User: How does an antibody grip a surface where acidic side chains and lysines crowd around a few hydrophobic ones? That is the problem at this helix-and-loop site on eukaryotic translation initiation factor 1.

The target is: MSAIQNLQTFDPFADATKGDDRLPAGTEDYIHIRIQQRNGRKTLTTVQGIADDYDKKKLVKAFKKKFACNGTVIEHPEYGEVIQLQGDQRKNICQFLTDIELAKEEQLKVHGF

The starting Fv is: VH: QVQLQESGPGLVKPSETLSLTCTVSGFSISFATWHWVRQAPGKGLEWLGVIQPGGVTKYNTPFTSRLTISVDTSKNQFSLKLSSVTAADTAVYYCARRDFSGGDHWGQGTLVTVSS VL: EIVLTQSPDFQSVTPKEKVTITCRASQSVSNSLHWYQQKPDQSPKLLIKHATTLESGIPSRFSGSGSGTDFTLTINSLEAEDAATYYCQQNNNFPYTFGQGTKLEIK

The two are predicted to dock like this:
């Protein structure tokens, strides 16, 4: 879907590096949840840092169904697999990830607010 | 309303595989984390393991070589297989959904006896 | 693995009295400590989640306190129906663990 790949001069991860230099070892690896606006005021939410043992394609299927939104997994040169969802899904993602015990609330870093 | 029901044989011979199924109704199995917990007669609760959305399983340490938890989305079921059982595996087995925002749900439990 | 140690193992209590059950974790579990009630031949029932939050439908005589390693379940005015075994449970780290249980009897 071409709209998801429309990364013009905008770096969707610009805020991500401000907190990453304090990442503790082990259970303190953070999941970063970011919002970005594209041309035409459409909002995207990205989820970075879910452990590699999770099948992110299956997670995206669950997110799309539960949140009634579009979504995909993208490959980022620096961050690896990143989940991208249409709309502002920050609240929904935080609640779902904690509900399924994939992450604790303190392991989630929400950016853009 | 979410309901969980354990099913499977109540008697298993030593060295064989204990196999149980939890049937889930009122909720899609794809949207939650599903647990197995057991309780030996007169003893406390013992967490066995979990299967999470995204396909990840986590097992309690004594069971990592013997326990398999799996999901069948088409039947809305998840299952437990415990290989090489002994009398020490005699217990009531519970399936559970742990959802602190949507409610905590347990099956009624099923007794499995390991005996020759 | 995080070991949860409950105290006491057993307590015989008169109705209307205050009951205190403690749970000590071998390392910090933050607020990821939950309390369950189990009556004979029944499934466990969640009472308190995240150390202090009362589950919907649970009587207000139940309360939880603590964080980190030391947690307390309190029954402020015991009723006969509260005779049961109580377990603390942590989900801060895998593997998840339960305390050994505290059995409450009436009289």
């Amino acid at each position: 879907m071409s709209a998801i790949q429309n990364l013009q001069t905008f770096d969707p991860f610009a805020d991500a590096t401000k907190g990453d230099d304090r990442l503790p070892a082990g259970t303190e690896d953070y999941i970063h949840i970011r919002i970005q606006q594209r041309n035409g005021r459409k909002t995207l939410t990205t989820v970075q840092g879910i452990a590699d043992d999770y099948d992110k394609k299956k997670l995206v299927k669950a997110f799309k169904k539960k949140f009634a939104c579009n979504g995909t997994v993208i490959e980022h040169p620096e961050y690896g697999e990143v989940i991208q969802l249409q709309g502002d899904q920050r609240k929904n993602i935080c609640q779902f990830l904690t509900d399924i015990e994939l992450a604790k609330e303190e392991q989630l870093k929400v950016h853009g607010f | 309303q979410v309901q969980l029901q354990e099913s499977g044989p109540g008697l298993v011979k030593p060295s064989e595989t204990l196999s149980l199924t939890c049937t889930v109704s009122g909720f899609s199995i794809s949207f939650a984390t599903w647990h197995w917990v057991r309780q030996a007669p007169g003893k406390g609760l013992e967490w066995l393991g979990v299967i999470q959305p995204g396909g990840v399983t986590k097992y309690n340490t004594p069971f990592t070589s013997r326990l398999t938890i799996s999901v069948d989305t088409s039947k809305n079921q998840f299952s437990l297989k415990l290989s090489s059982v002994t009398a020490a595996d005699t217990a009531v087995y519970y399936c559970a959904r742990r959802d602190f925002s949507g409610g905590d749900h347990w099956g009624q439990g099923t007794l499995v006896t390991v005996s020759s | 693995e995080i070991v949860l140690t409950q105290s006491p193992d057993f307590q015989s209590v008169t109705p209307k009295e205050k009951v205190t059950i403690t749970c000590r974790a071998s390392q910090s579990v933050s607020n990821s400590l939950h309390w369950y009630q189990q009556k004979p031949d029944q499934s466990p029932k969640l009472l308190i989640k995240h150390a202090t939050t009362l589950e919907s439908g649970i009587p207000s005589r139940f309360s939880g306190s603590g964080s980190g390693t030391d947690f307390t379940l309190t029954i402020n005015s015991l009723e006969a129906e509260d005779a049961a075994t109580y377990y603390c449970q942590q989900n801060n780290n895998f593997p998840y663990t339960f305390g050994q249980g505290t059995k409450l009897e009436i009289k």

Reply: It has to cover the hydrophobic groups while finding partners for the polar ones it shields from water. Every structure, gain, loss and unchanged result here is computed, not measured. HC and LC mark the binder's heavy and light chains, each numbered sequentially.

User: HC T33 in CDR-H1 rests against target I100 and hydrogen-bonds to its backbone. What does T33S do?

Reply: It ranks higher and is carried forward. Serine keeps both interactions, so the contacts don't explain the gain; perhaps space here is tight.

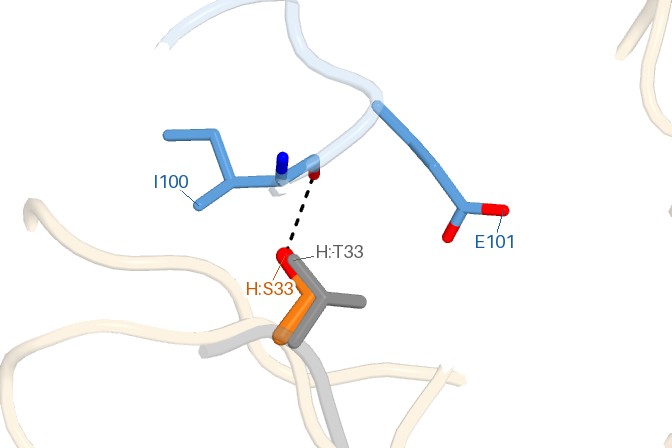
HC T33S beside target I100 and E101, with the old side chain gray, the new one orange and target residues blue. These views use one predicted model apiece and draw its polar contacts as dashes; the text follows the consensus of the predictions, so the two can differ.

User: In CDR-H2, HC Q52 hydrogen-bonds to target Y54 and the I100 and E101 backbone, while HC V56 touches target D53 and Y54. What about Q52L with V56S?

Reply: Predicted binding is weaker. Leucine meets target Y54 and L102 without glutamine's hydrogen bonds. Serine bonds to the target D53 backbone, but HC G54 loses its backbone bond to target D55. The lost polar links probably matter, though neither mutation is isolated.

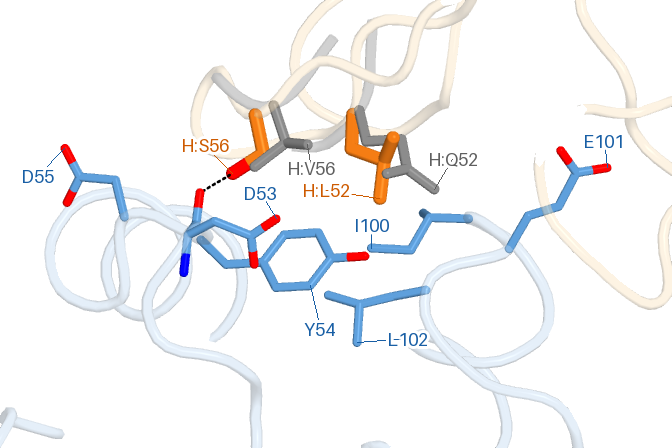
HC Q52L and V56S among target D53, Y54, D55, I100, E101 and L102.

User: LC S32 in CDR-L1 only grazes target K104. How does S32Y fare?

Reply: It is expected to enhance affinity and joins the best design so far. Tyrosine lies against target K104 and E106 and hydrogen-bonds to the latter, apparently spanning a gap that serine cannot. HC F31 and P53 also gain contact with target F96.

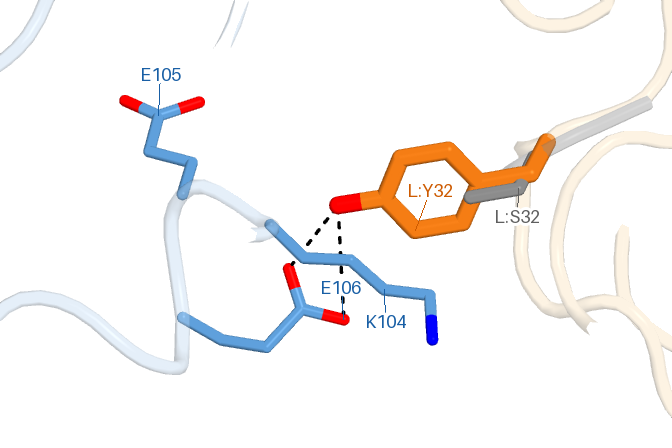
LC S32Y with target K104, E105 and E106.

User: HC R98 brushes target D99 and E101, and LC Y96 leans on that glutamate. What follows from HC R98Q plus LC Y96N?

Reply: The pair ranks far lower. Neither replacement keeps a steady contact, the pose shifts, and LC Y32 loses its packing against target E106. One or both original residues may help seat the antibody.

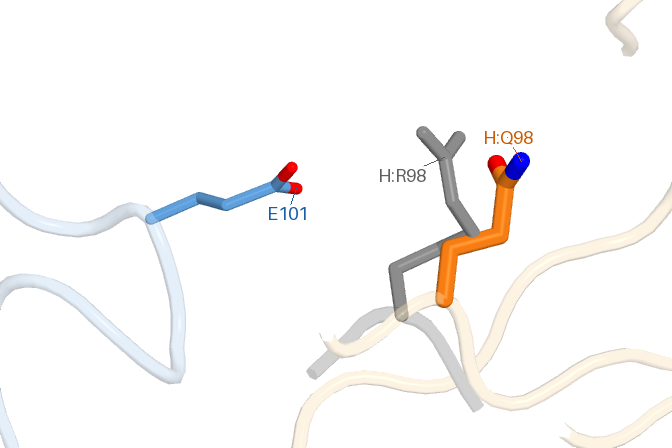
HC R98Q near target E101.

User: LC N91 in CDR-L3 hydrogen-bonds to target E101. And N91L?

Reply: This step is predicted to impair binding. Leucine hardly reaches the glutamate and cannot donate a side-chain hydrogen bond, a likely cost in this design.

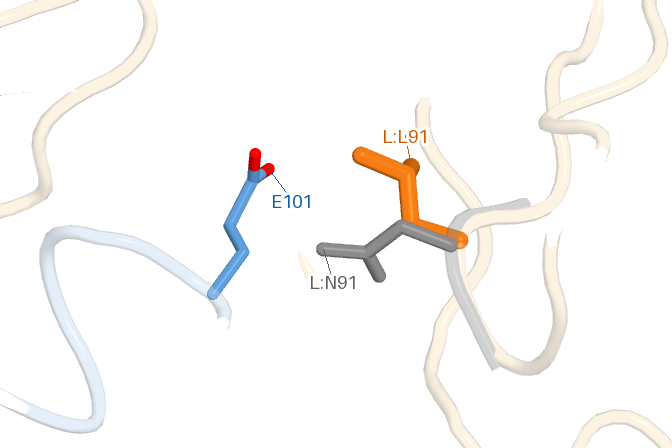
LC N91L beside target E101.

User: HC S33 contacts target I100, and HC S101 in CDR-H3 hydrogen-bonds to target Q95 and D99. What of S33T with S101P?

Reply: Predicted binding is much weaker. Threonine keeps the contacts, but proline touches target D99 without serine's bonds, and HC H35 loses its bond to target E101. Threonine already ranks below serine, and proline plausibly adds to the cost.

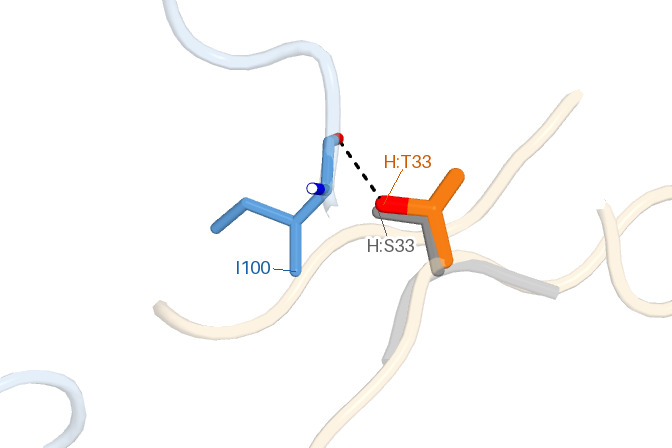
HC S33T next to target I100.

User: HC G54 bonds backbone to backbone with target D55. Suppose G54A accompanies HC S101R, replacing the serine bonded to target Q95 and D99?

Reply: Together they are predicted to be very damaging. Alanine reaches target L59 and arginine forms a salt bridge with target D99, but the glycine's bond disappears, as does the one from LC N91 to target E101. The added bulk may disturb the surrounding fit.

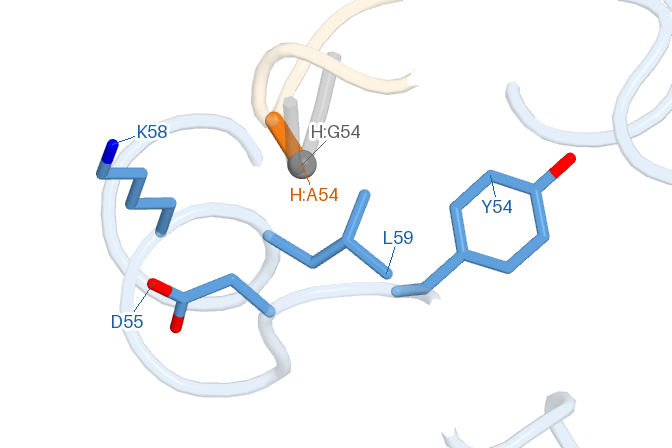
HC G54A with target Y54, D55, K58 and L59.

User: How about HC S33V and V56I, where serine bonds to the target I100 backbone and valine touches target D53 and Y54?

Reply: They are expected to reduce affinity sharply. Isoleucine keeps the same neighbors, whereas HC V33 loses the backbone bond and HC H35 its bond to target E101. That suggests, without proving, that the missing hydroxyl matters.

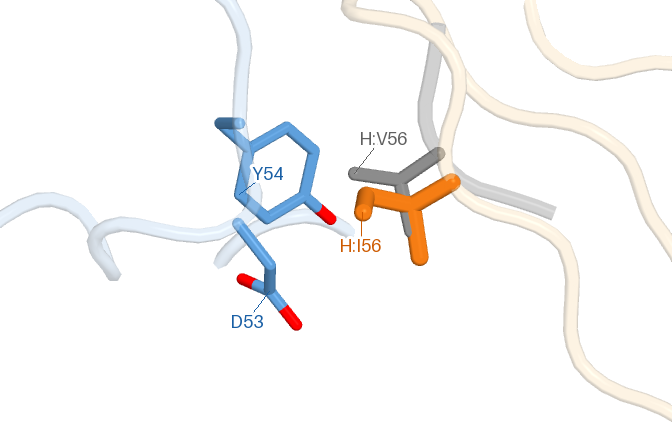
HC V56I beside target D53 and Y54.

User: LC N92 sits against target K104 and bonds to it through its own backbone. Does N92Y change anything?

Reply: It is predicted to be tolerated, ranking about level, and is not kept. Both interactions persist, presumably because a backbone bond needs no particular side chain.

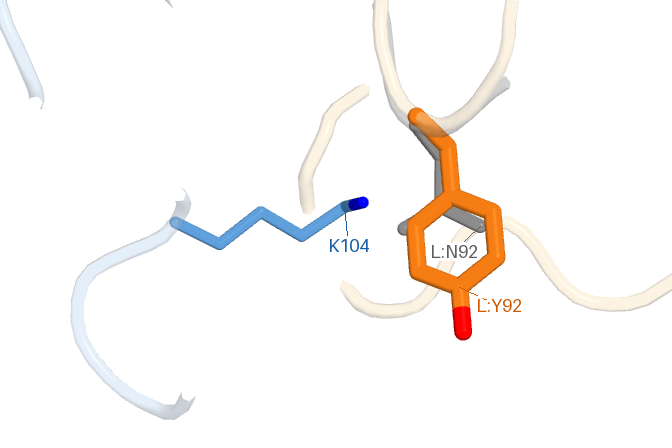
LC N92Y with target K104.

User: What if HC S33M and G54I replace the residues bonded to the backbone of target I100 and D55?

Reply: The variant ranks far lower. No reliable pose emerges, so there are no contacts to interpret; crowding at two small positions is only a possibility.

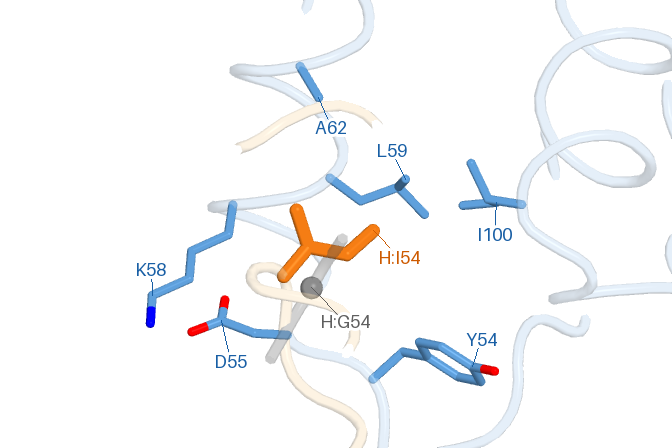
HC G54I with target Y54, D55, K58, L59, A62 and I100.

User: In CDR-H3, HC R98 skims target D99 and E101, and HC D99 lies close to target D99. What do R98K and D99K do?

Reply: Predicted binding is stronger, and both are kept. HC K98 remains marginal, HC K99 settles against target D99, and HC F100 gains target T98, E101 and A103. LC N91 loses its bond to target E101, and LC Y32 its packing on target E106. Relief of repulsion between the aspartates is a likely reason, though the mutations are not separated.

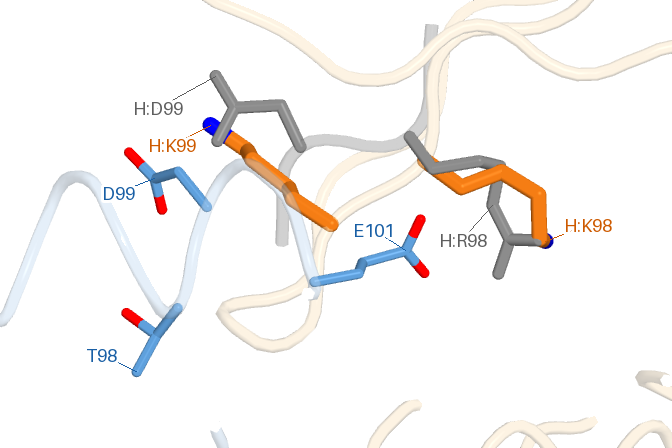
HC R98K and D99K near target T98, D99 and E101.

User: HC V56 touches target D53 and Y54, while LC F94 scarcely meets target E101. How do HC V56T and LC F94N compare?

Reply: The ranking barely moves, and neither is retained. Threonine keeps target Y54, and asparagine has no steady contact. A new bond from HC K58 to target Y54 may help offset the lost one from HC G54 to target D55.

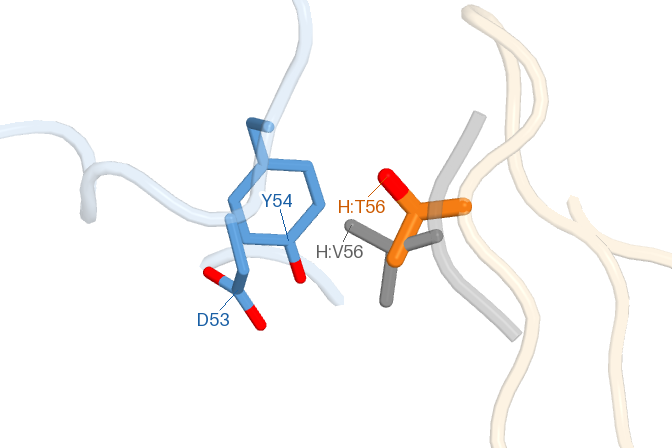
HC V56T beside target D53 and Y54.

User: LC N91 now only brushes target E101 and K104. What about N91V?

Reply: Predicted binding is essentially unchanged, so asparagine stays. Valine grazes target K104, and HC K58 gains a salt bridge to target D53. Unlike in the leucine step, there is no hydrogen bond left to lose here, which may explain the tolerance.

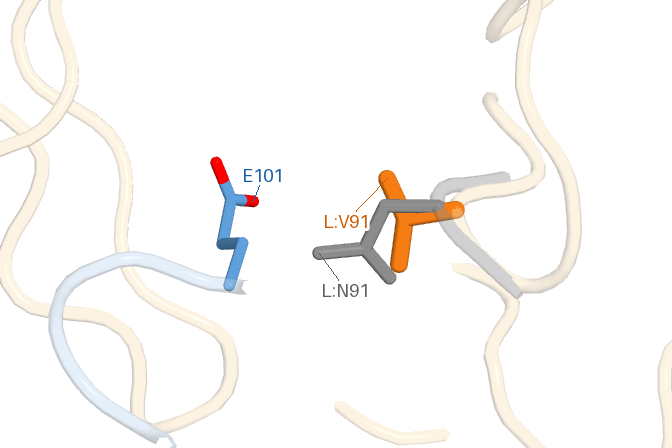
LC N91V near target E101.

User: And HC G54F alone, at the glycine bonded to target D55?

Reply: It is predicted to impair binding severely. The ring reaches target K58, K61 and A62, but the backbone bond goes, and HC F31 leaves target A62. That bond can be lost at little overall cost, as with HC V56T and LC F94N, so glycine's size or flexibility may matter more.

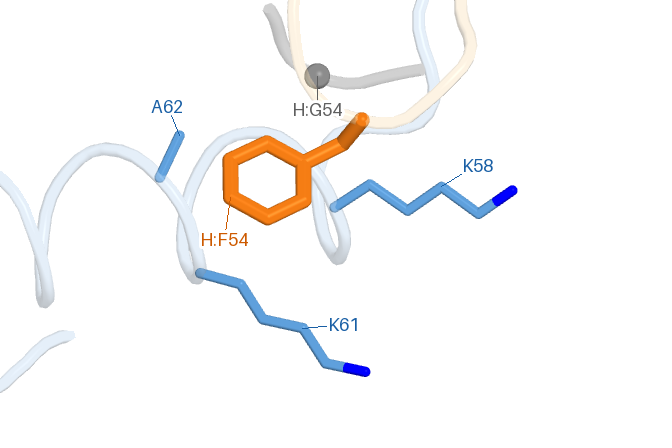
HC G54F with target K58, K61 and A62, the old binder laid onto the new pose.

User: HC Q52 bonds to target Y54, I100 and E101, and HC V56 contacts target D53 and Y54. What happens with Q52L and V56R?

Reply: This pair ranks much lower. Arginine adds a salt bridge to target D53 and a hydrogen bond to target Y54, but leucine again gives up glutamine's bonds. With two such pairs ranking lower, Q52L is the likelier cause.

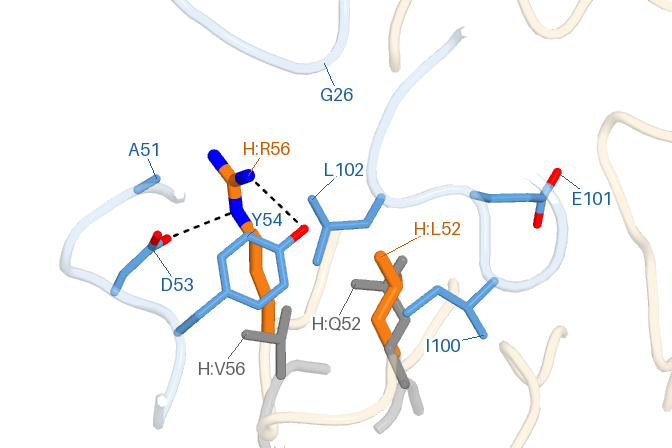
HC Q52L and V56R among target D53, Y54, I100, E101 and L102.

User: HC K99 rests on target D99. How does K99H do?

Reply: It is expected to reduce affinity. Histidine hydrogen-bonds to the aspartate, but HC F100 trades its packing on target T98, E101 and A103 for target D99. That rearrangement, or histidine's weaker positive character, could be responsible.

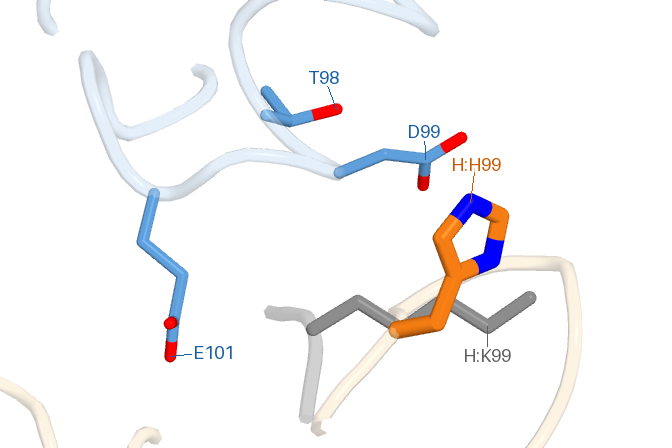
HC K99H with target T98, D99 and E101.

User: HC S28 hardly contacts target K65. What if S28Q comes with HC V56F, at the valine touching target D53 and Y54?

Reply: The pair is predicted to improve binding and becomes the best design so far. Glutamine stays peripheral, while phenylalanine spreads across target Y54, D55, K58 and L59. HC S30 bonds to target K65 and HC K58 to target Y54, although HC G54 loses its bond and HC F31 some packing. The ring's broader coverage is a plausible but unisolated cause.

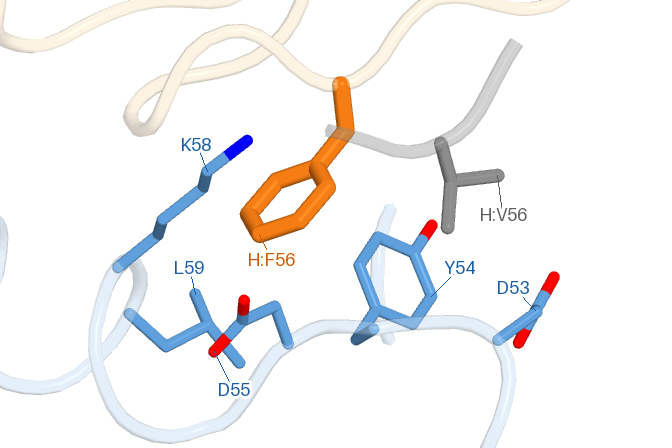
HC V56F with target D53, Y54, D55, K58 and L59.

User: HC S33 now touches target I100 and bonds to target E101, which LC F94 skims. What about HC S33D with LC F94V?

Reply: Predicted binding is far weaker. The model gives no dependable pose, so repulsion between the new aspartate and target E101 remains a guess.

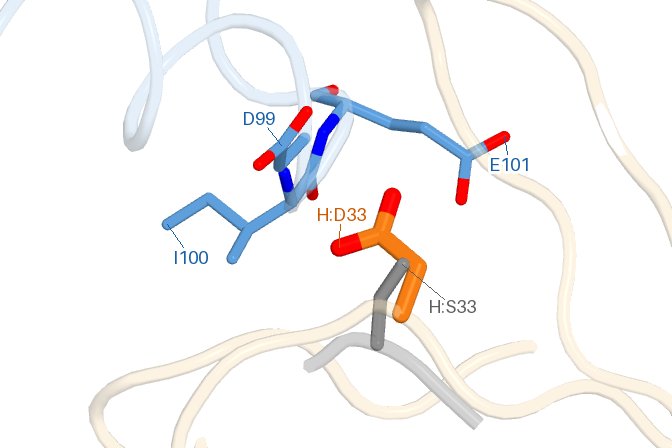
HC S33D with target D99, I100 and E101, the variant laid onto the earlier design's pose.

User: Which design ranks highest overall?

Reply: The one carrying HC S28Q, T33S, V56F, R98K and D99K with LC S32Y. It ranks far above the start, with a confidently predicted interface.

Its sequence is: VH: QVQLQESGPGLVKPSETLSLTCTVSGFQISFASWHWVRQAPGKGLEWLGVIQPGGFTKYNTPFTSRLTISVDTSKNQFSLKLSSVTAADTAVYYCARKKFSGGDHWGQGTLVTVSS VL: EIVLTQSPDFQSVTPKEKVTITCRASQSVSNYLHWYQQKPDQSPKLLIKHATTLESGIPSRFSGSGSGTDFTLTINSLEAEDAATYYCQQNNNFPYTFGQGTKLEIK

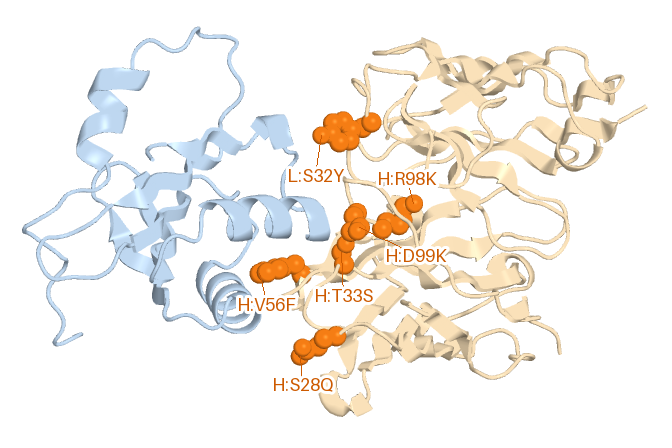
The final complex, with the target pale blue, the binder pale orange and side chains that differ from the start as orange spheres.

User: What does this target want from a binder?

Reply: The predictions favor hydrogen-bond donors around target I100 and E101: a small serine at HC 33, along with HC H35, HC Q52 and LC Y96. Around that center they favor aromatic rings, with HC F56 on target Y54, HC F31 on target K65 and K66, HC F100 on target T98 and A103, and LC Y32 on target K104 and E106. Opposite target D99, lysine fares best among the residues tried at HC 99.

They argue against enlarging HC S33 or G54, placing acids beside target D99 or E101, and giving up the polar groups of HC Q52, HC S101 or LC Y96, though much of that evidence comes from paired mutations.